Fitting a nanobody to a DUF1858 protein

A binder at this site has to satisfy greasy and polar chemistry within a small area. On the DUF1858 domain-containing protein from a Trueperaceae bacterium, the hydrophobic side chains of L4, M12, L72 and L73 share a surface with the acids D2, D8, E23 and E71, and with glycines that offer only backbone. Covering such a surface means shedding water without stranding its polar groups.

The target sequence: MDPLTVGDVAKMKMAQLLRGAPEARAVLQRHGVDPLQRCHSAALNHMTLKQVLGRTCPVDDVEATLADLLELLGG

The starting nanobody: QVQLVESGGGLVQAGGSLRLSCAASGFTSPINRMAWYRQAPGKEREWVAAITSTNGSTRYADSVKGRFTISRDNAKNTVYLQMNSLKPEDTAVYYCNVFRIFRGGTAYNYWGQGTQVTVSA

Predicted complex (target, then binder):
């Protein structure tokens, strides 16, 4: 069985993450992602986490952000 | 055949306690995250609590912090919700949930049938 990776989380859609694991919002906010203020949440619905964290709402450390999300999702 | 079965619901007076259980079966790989949601009449289903299997980390909705405790028996793939200091606004159907992420970033939710919790004034 292959464990989940940071790369798998990076390919998730933002809307899918927030709908399926709402507690992820706090993790994103700790890394500077505010869907209502910084990133225009409507644009995030169809974007992957890679797209959001790397370009649309860039964070200082994309890999650390994804690692925290992976831990929360049980990876 | 994937199955989530909740139990432990019932009628209780305000200030009372209940313990919910959810047994998971039929998953072909380890379950990473289990959660409880609830749905009151006329409202959308809302997340209550979650637990991860890897480190036992727990998270709670603000409305239940300090009153509810989620725990897990990894050997049995069973999650529990200990509900203390119950209030009438906790009245809802409580659902067990597994959120799984697959290779490539797709994800799927698994839901139980729900168990009714009714808290009388």
């Amino acid at each position: 069985m292959d464990p989940l990776t940071v790369g798998d989380v990076a390919k998730m859609k933002m809307a899918q993450l927030l709908r399926g694991a709402p507690e992820a919002r706090a993790v994103l906010q700790r890394h500077g992602v505010d869907p209502l203020q910084r990133c225009h949440s409507a644009a995030l619905n169809h974007m992957t986490l890679k797209q959001v964290l790397g370009r649309t709402c860039p964070v200082d450390d994309v890999e650390a952000t994804l690692a925290d999300l992976l831990e929360l999702l049980g990876g | 055949q994937v199955q989530l079965v909740e139990s432990g619901g019932g009628l209780v007076q305000a200030g009372g306690s209940l313990r919910l259980s959810c047994a998971a079966s039929g998953f072909t790989s380890p379950i990473n995250r289990m959660a409880w949601y609830r749905q009151a009449p006329g409202k959308e289903r809302e997340w209550v609590a979650a637990i991860t299997s890897t480190n036992g980390s727990t998270r709670y909705a603000d409305s239940v912090k300090g009153r509810f405790t989620i725990s897990r028996d990894n050997a049995k793939n069973t999650v529990y919700l200990q509900m203390n200091s119950l209030k009438p606004e906790d009245t809802a159907v409580y659902y067990c949930n597994v959120f799984r992420i697959f290779r490539g970033g797709t994800a799927y939710n698994y839901w139980g049938q729900g168990t009714q919790v009714t808290v009388s004034a």

Numbering runs sequentially along each chain, without an antibody scheme. Every structure and outcome here came from prediction, and none from a bench measurement. A script chose the swaps, and each variant was built on the running best and compared with it.

The first variant was T54L, in CDR2, where the threonine only brushed target G74 and G75. It scored about level with the start and was not kept. The leucine rested against G75, but a glycine at the chain's end probably offers little to bury.

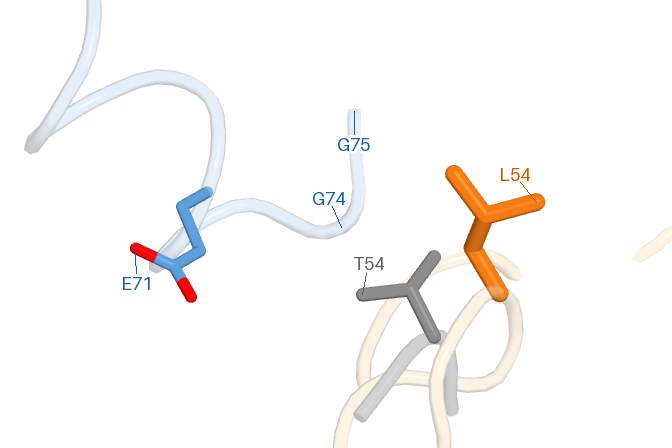
T54L near target E71, G74 and G75, with the old side chain in gray, the new one in orange and target residues in blue. Only one of the repeated predictions is pictured each time, with dashes for its possible hydrogen bonds; a bond that most other predictions lack is treated as absent in the text.

F99S replaced a CDR3 ring that lay against target M12, G20, A21 and L73. This was predicted to weaken binding. The serine and binder R33 both gained hydrogen bonds to the target's G20 backbone, which apparently could not repay the lost hydrophobic packing.

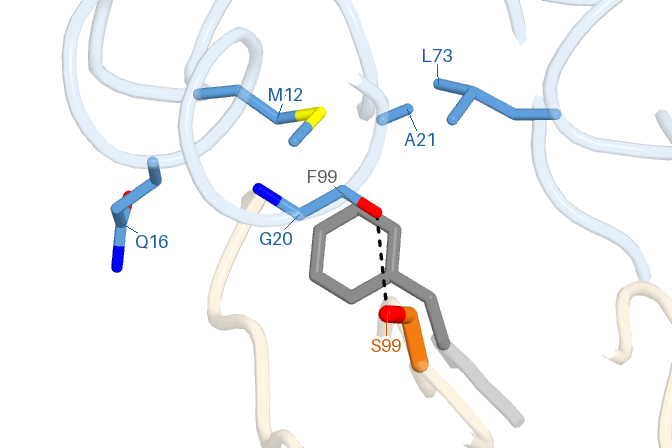
F99S with target M12, G20, A21 and L73.

S29L/N32T changed CDR1, where S29 touched target M1 and N32 touched target G74. The pair outperformed the start in silico and became the running best. L29 found no steady partner, while T32 kept the G74 contact and hydrogen-bonded to the L73 backbone. Binder R33 and T52 also gained bonds, to the backbones of target G20 and L72. Better backbone pairing may explain the gain, though neither swap was tested alone.

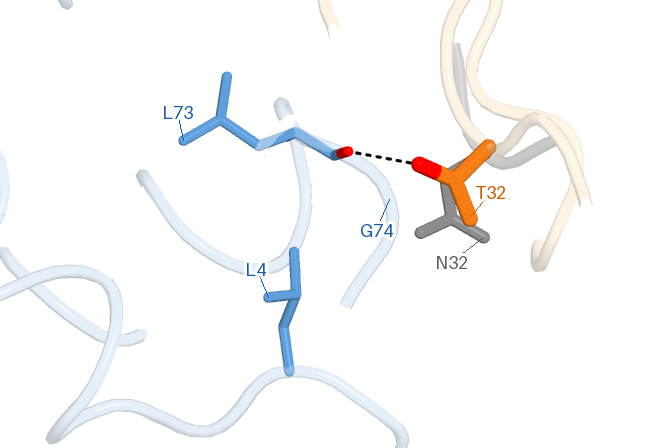
N32T beside target L4, L73 and G74.

F99L put a branched hydrocarbon in place of the ring covering target M12, G20, A21 and L73. It scored far below the running best, and the model could not place the nanobody with confidence. Hydrophobicity alone seems insufficient here, although that does not explain why serine had cost less in the starting design.

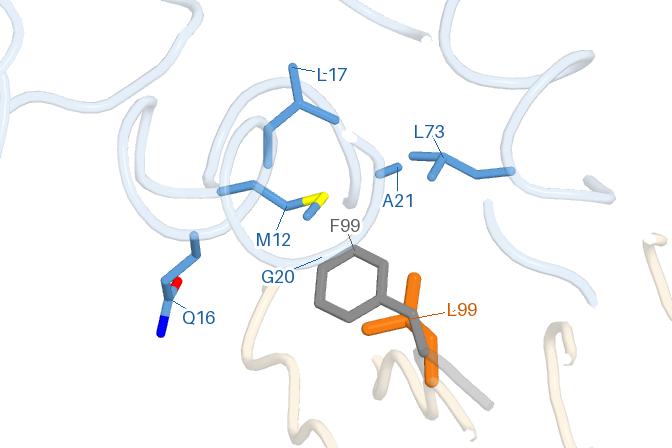
F99L among target M12, G20, A21 and L73.

R33I removed a CDR1 arginine that formed a salt bridge with target E23, bonded to the G20 backbone and leaned on A21. Predicted binding hardly moved, and the arginine stayed. The isoleucine made only glancing contact, and binder T32 and N55 lost their hydrogen bonds. However, binder R59 took up a salt bridge with E23 and framework Y37 bonded to the target's R19 backbone, which may have compensated.

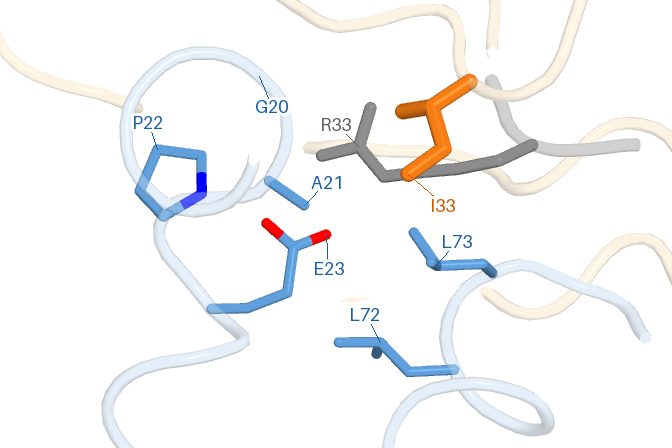
R33I near target G20, A21, E23 and L73.

T52F/F99Y exchanged a CDR2 threonine bonded to the target's L72 backbone for a ring, and added a hydroxyl to the ring over the M12 patch. The variant was much less likely to bind, by the model, and had no reliable pose. Either addition could have crowded the interface.

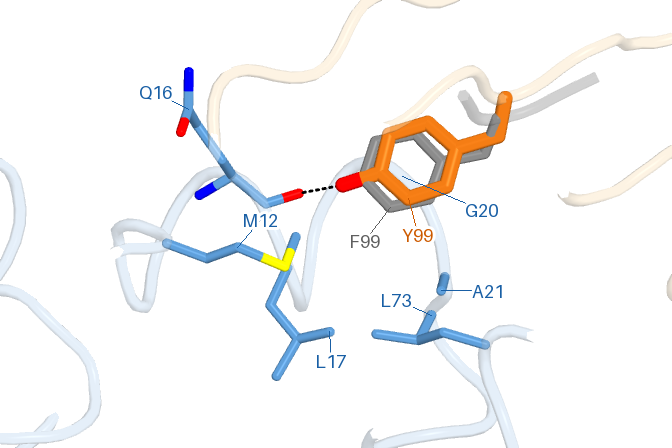
F99Y with target M12, L17, G20 and L73.

R33W brought an indole to the position that engaged target G20, A21 and E23. It was predicted to destabilize the complex severely, leaving no trustworthy arrangement. Since isoleucine had been tolerated, the broad, rigid ring is a likelier culprit than the missing charge.

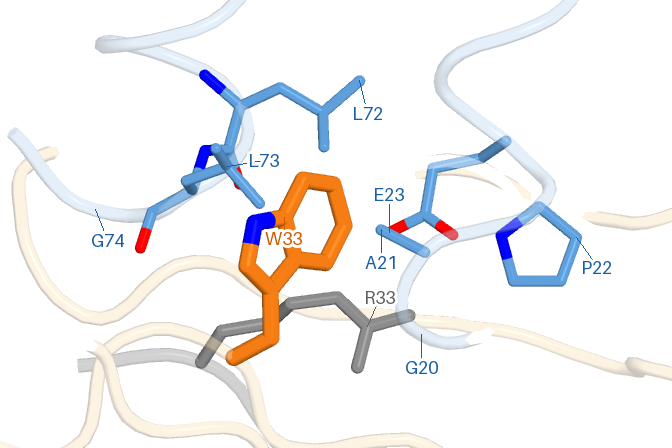
R33W, laid onto the earlier design's pose, near target G20, A21, E23 and L73.

F99I/I101L/F102K/G105R reworked CDR3. F99 and I101 shared target M12 and L73, with I101 also reaching L4, while F102 and G105 lightly touched the area around target D8. The variant underperformed badly in silico and did not dock convincingly. Reshaping the hydrophobic pair could account for that, but the new positive charges cannot be ruled out.

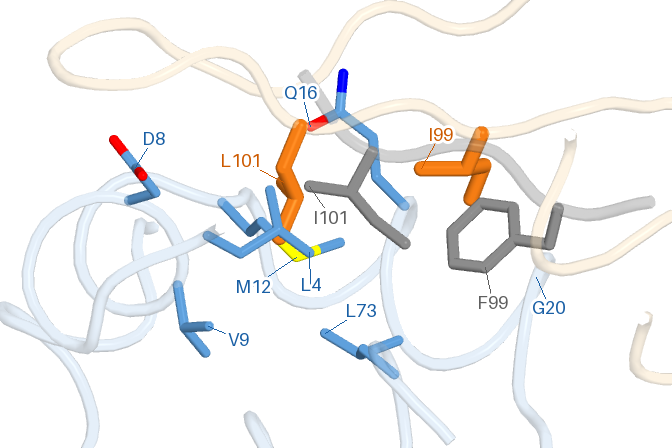
F99I and I101L facing target L4, M12, G20 and L73.

T54K/F99H/R103E/G105L altered binder residues that met target G74, the M12 patch, D2 and the edge of D8, respectively. Predicted binding fell steeply, and the pose was uncertain. Histidine is a more polar cover for the patch, and glutamate would bring negative charge toward D2, so there are several suspects.

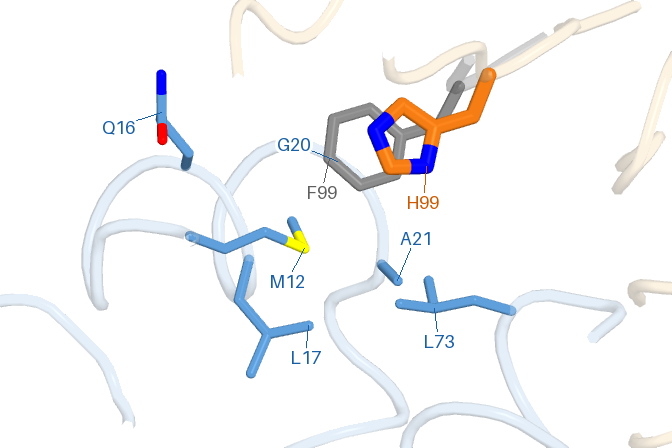
F99H near target M12, G20, A21 and L73.

In T32V/T52I/T54S/G104D, the old T32 and T52 bonded to the target's L73 and L72 backbones, T54 touched G74, and the G104 backbone bonded to target D8. This combination scored far below the running best. All of those hydrogen bonds disappeared, as did binder I101's packing on L73, though I52 did lean on G74. Valine and isoleucine have no hydroxyl to offer, and D104, which made no lasting contact, may have been repelled by D8.

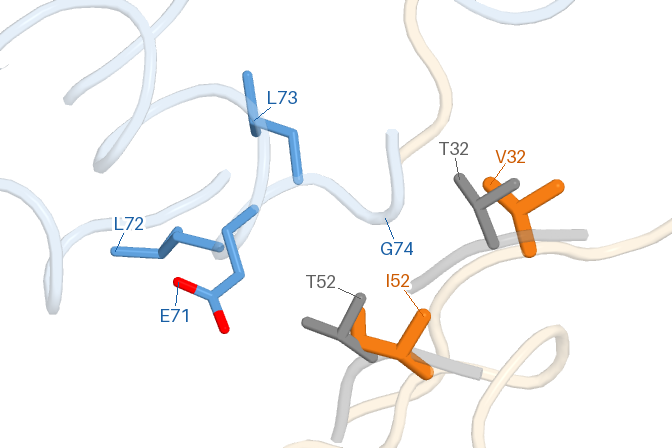
T52I and T32V alongside target L72, L73 and G74.

T32L/R33L/A50V/F99R changed the binder's links to the target's L73 backbone, E23 and the M12 patch, plus an alanine that grazed E23. The model judged it far less likely to bind and found no dependable pose. Placing arginine's charge on a hydrophobic surface is one plausible cost.

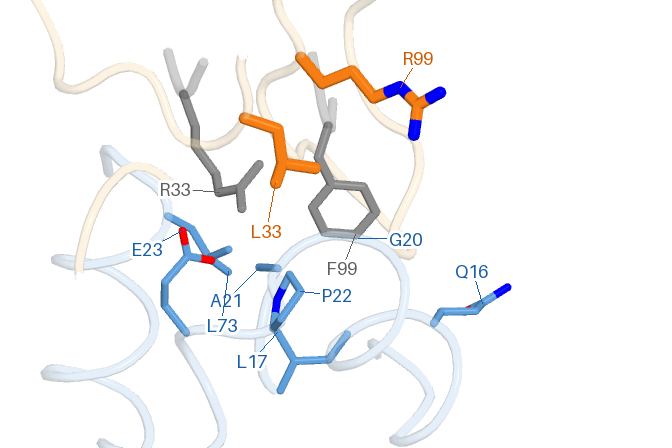
F99R and R33L near target G20, A21, E23 and L73.

T32Y/F99N/F102L/G105K replaced the threonine bonded to target L73, the ring on the M12 patch, and the CDR3 pair that skimmed target D8. A large loss of binding was predicted, with the docking unresolved. Losing F99 had been costly by itself, so this says little about the other swaps.

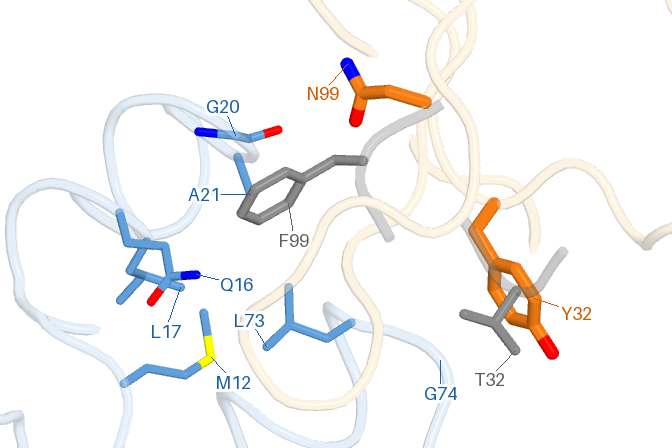
F99N and T32Y with target M12, G20, L73 and G74.

N109Q lengthened a CDR3 side chain that only just reached target G20. It was predicted to strengthen binding and joined S29L/N32T in the running best. The glutamine packed against G20, while binder R103 lost its packing on target D2. An extra methylene probably closed the gap to a helix surface that glycine leaves open.

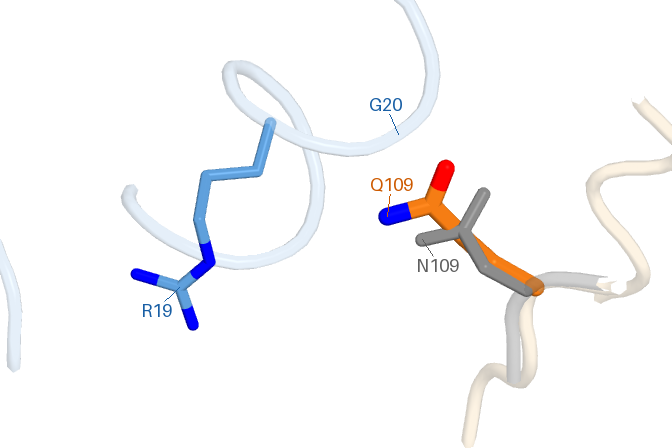
N109Q beside target R19 and G20.

T52A/F99G stripped away the hydroxyl bonded to the target's L72 backbone and the whole side chain on the M12 patch. The result scored well below the running best, by a wide margin, and lacked a credible pose. Leaving the patch uncovered probably contributed.

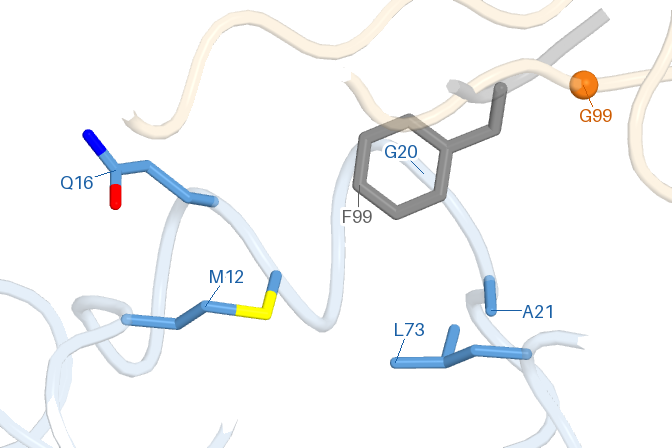
F99G with target M12, G20, A21 and L73.

R103N shortened an arginine that, in the running best, formed a salt bridge with target D2. The predicted effect was neutral, so it was not adopted. The asparagine bonded to target D8 and the backbones of D2 and P3, and packed on both aspartates, apparently an even trade for the ion pair.

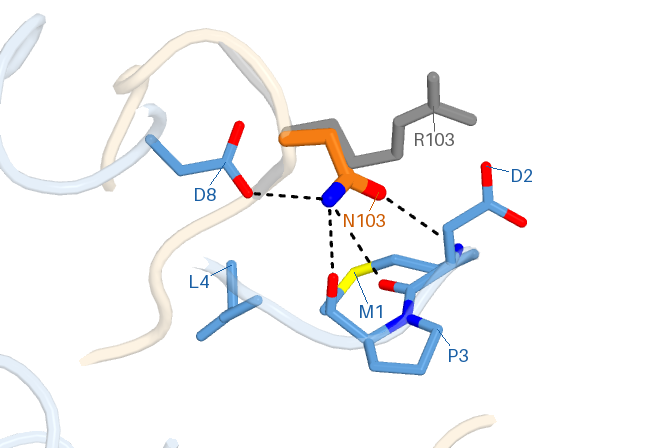
R103N among target D2, P3 and D8.

R33I/T52N/T54G/R103V removed the binder's salt bridges to target E23 and D2, along with the threonines at target L72 and G74. It heavily underperformed in silico. N52 bonded to the L72 and L73 backbones and CDR3 gained contact with target Q16, but I33, G54 and V103 hardly engaged, and binder T32 and N55 lost their bonds. Losses that are tolerable singly may have accumulated.

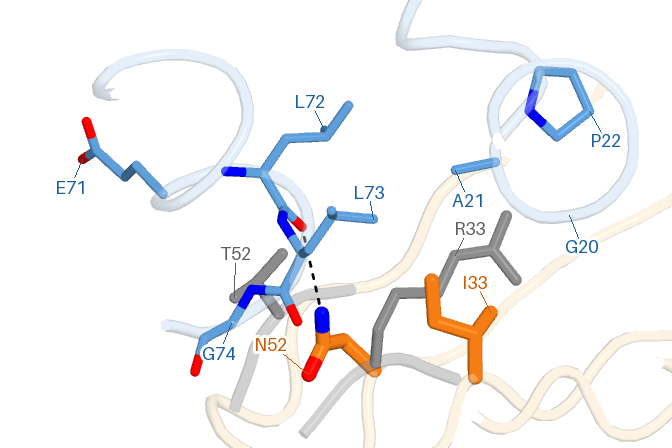
R33I and T52N near target G20, A21, L72 and L73.

T32I/T54K/R59Y/F99S changed the threonines at target L73 and G74, the ring on the M12 patch, and a CDR2 arginine that lay on target E23 and L72, near the like-charged R30. The complex was predicted to be much less stable. Y59 kept the packing without that charge, and K54 bonded to the target's G75 backbone. Yet S99 scarcely met the target, and the backbone bonds from binder positions 32, 33 and 52 vanished, probably outweighing any benefit.

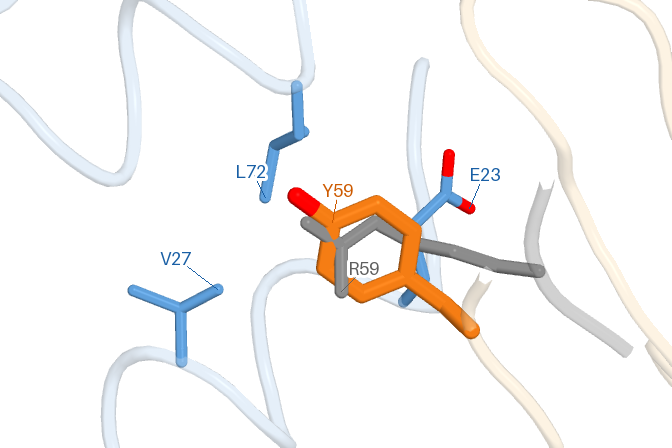
R59Y beside target E23, V27 and L72.

T32Y/T52P/S53M/R103N replaced the threonines bonded to the target's L73 and L72 backbones, a CDR2 serine with no steady contact, and the arginine paired with target D2. It scored above the running best and took its place. N103 again bonded to D2, P3 and D8, but Y32 and P52 touched the target only lightly and M53 had no steady partner. Elsewhere, binder I31, R33 and A50 gained packing on target L4, L73 and E23, respectively, while binder L29 and N55 lost their contacts with M1 and E71. R103N alone had been neutral, so the loops may have settled differently, but the contacts do not single out a cause.

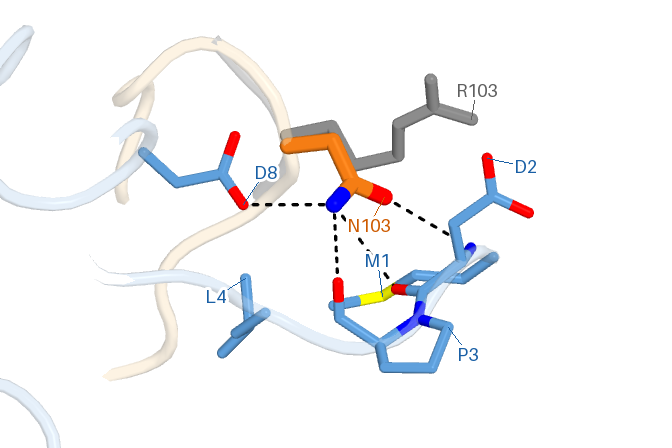
R103N with target M1, D2, P3 and D8.

That variant was the best overall. It carried S29L/T52P/S53M/R103N/N109Q, plus tyrosine at position 32 by way of threonine, and scored far above the start with a confidently predicted interface.

The final sequence: QVQLVESGGGLVQAGGSLRLSCAASGFTLPIYRMAWYRQAPGKEREWVAAIPMTNGSTRYADSVKGRFTISRDNAKNTVYLQMNSLKPEDTAVYYCNVFRIFNGGTAYQYWGQGTQVTVSA

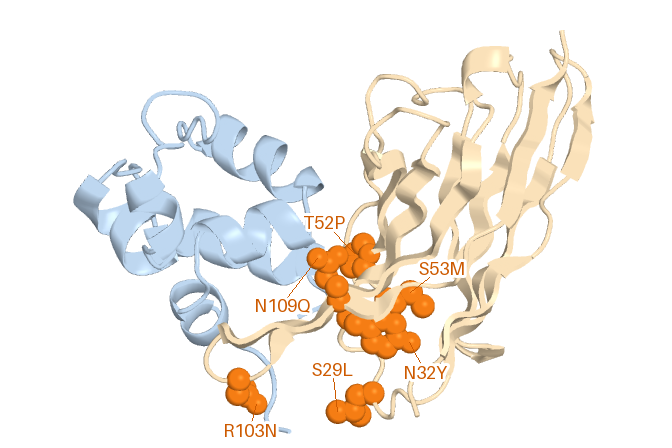
The final complex, with the target in pale blue, the binder in pale orange and side chains that differ from the start as orange spheres.

The predictions favor a hydrophobic center, with binder F99 over target M12, G20, A21 and L73, and I101 and I31 reaching L4. Every variant that replaced F99 fared worse. Around that center, they favor glutamine at binder position 109 to reach G20, and either asparagine or arginine at 103 for the acidic corner by D2 and D8. Binder G104 supplies a backbone bond to D8, and variants that put an acid at 103 or 104 did poorly, though always alongside other swaps.

On the other flank, binder W47, A50 and R59 pack around target E23, and R33 supplies its salt bridge. Isoleucine was tolerated at 33, but tryptophan is one to avoid. Near target L72 to G74, the model accepted either hydrogen-bonding threonines at binder positions 32 and 52 or tyrosine and proline in combination, so those backbone bonds appear negotiable in a way that the phenylalanine at 99 does not.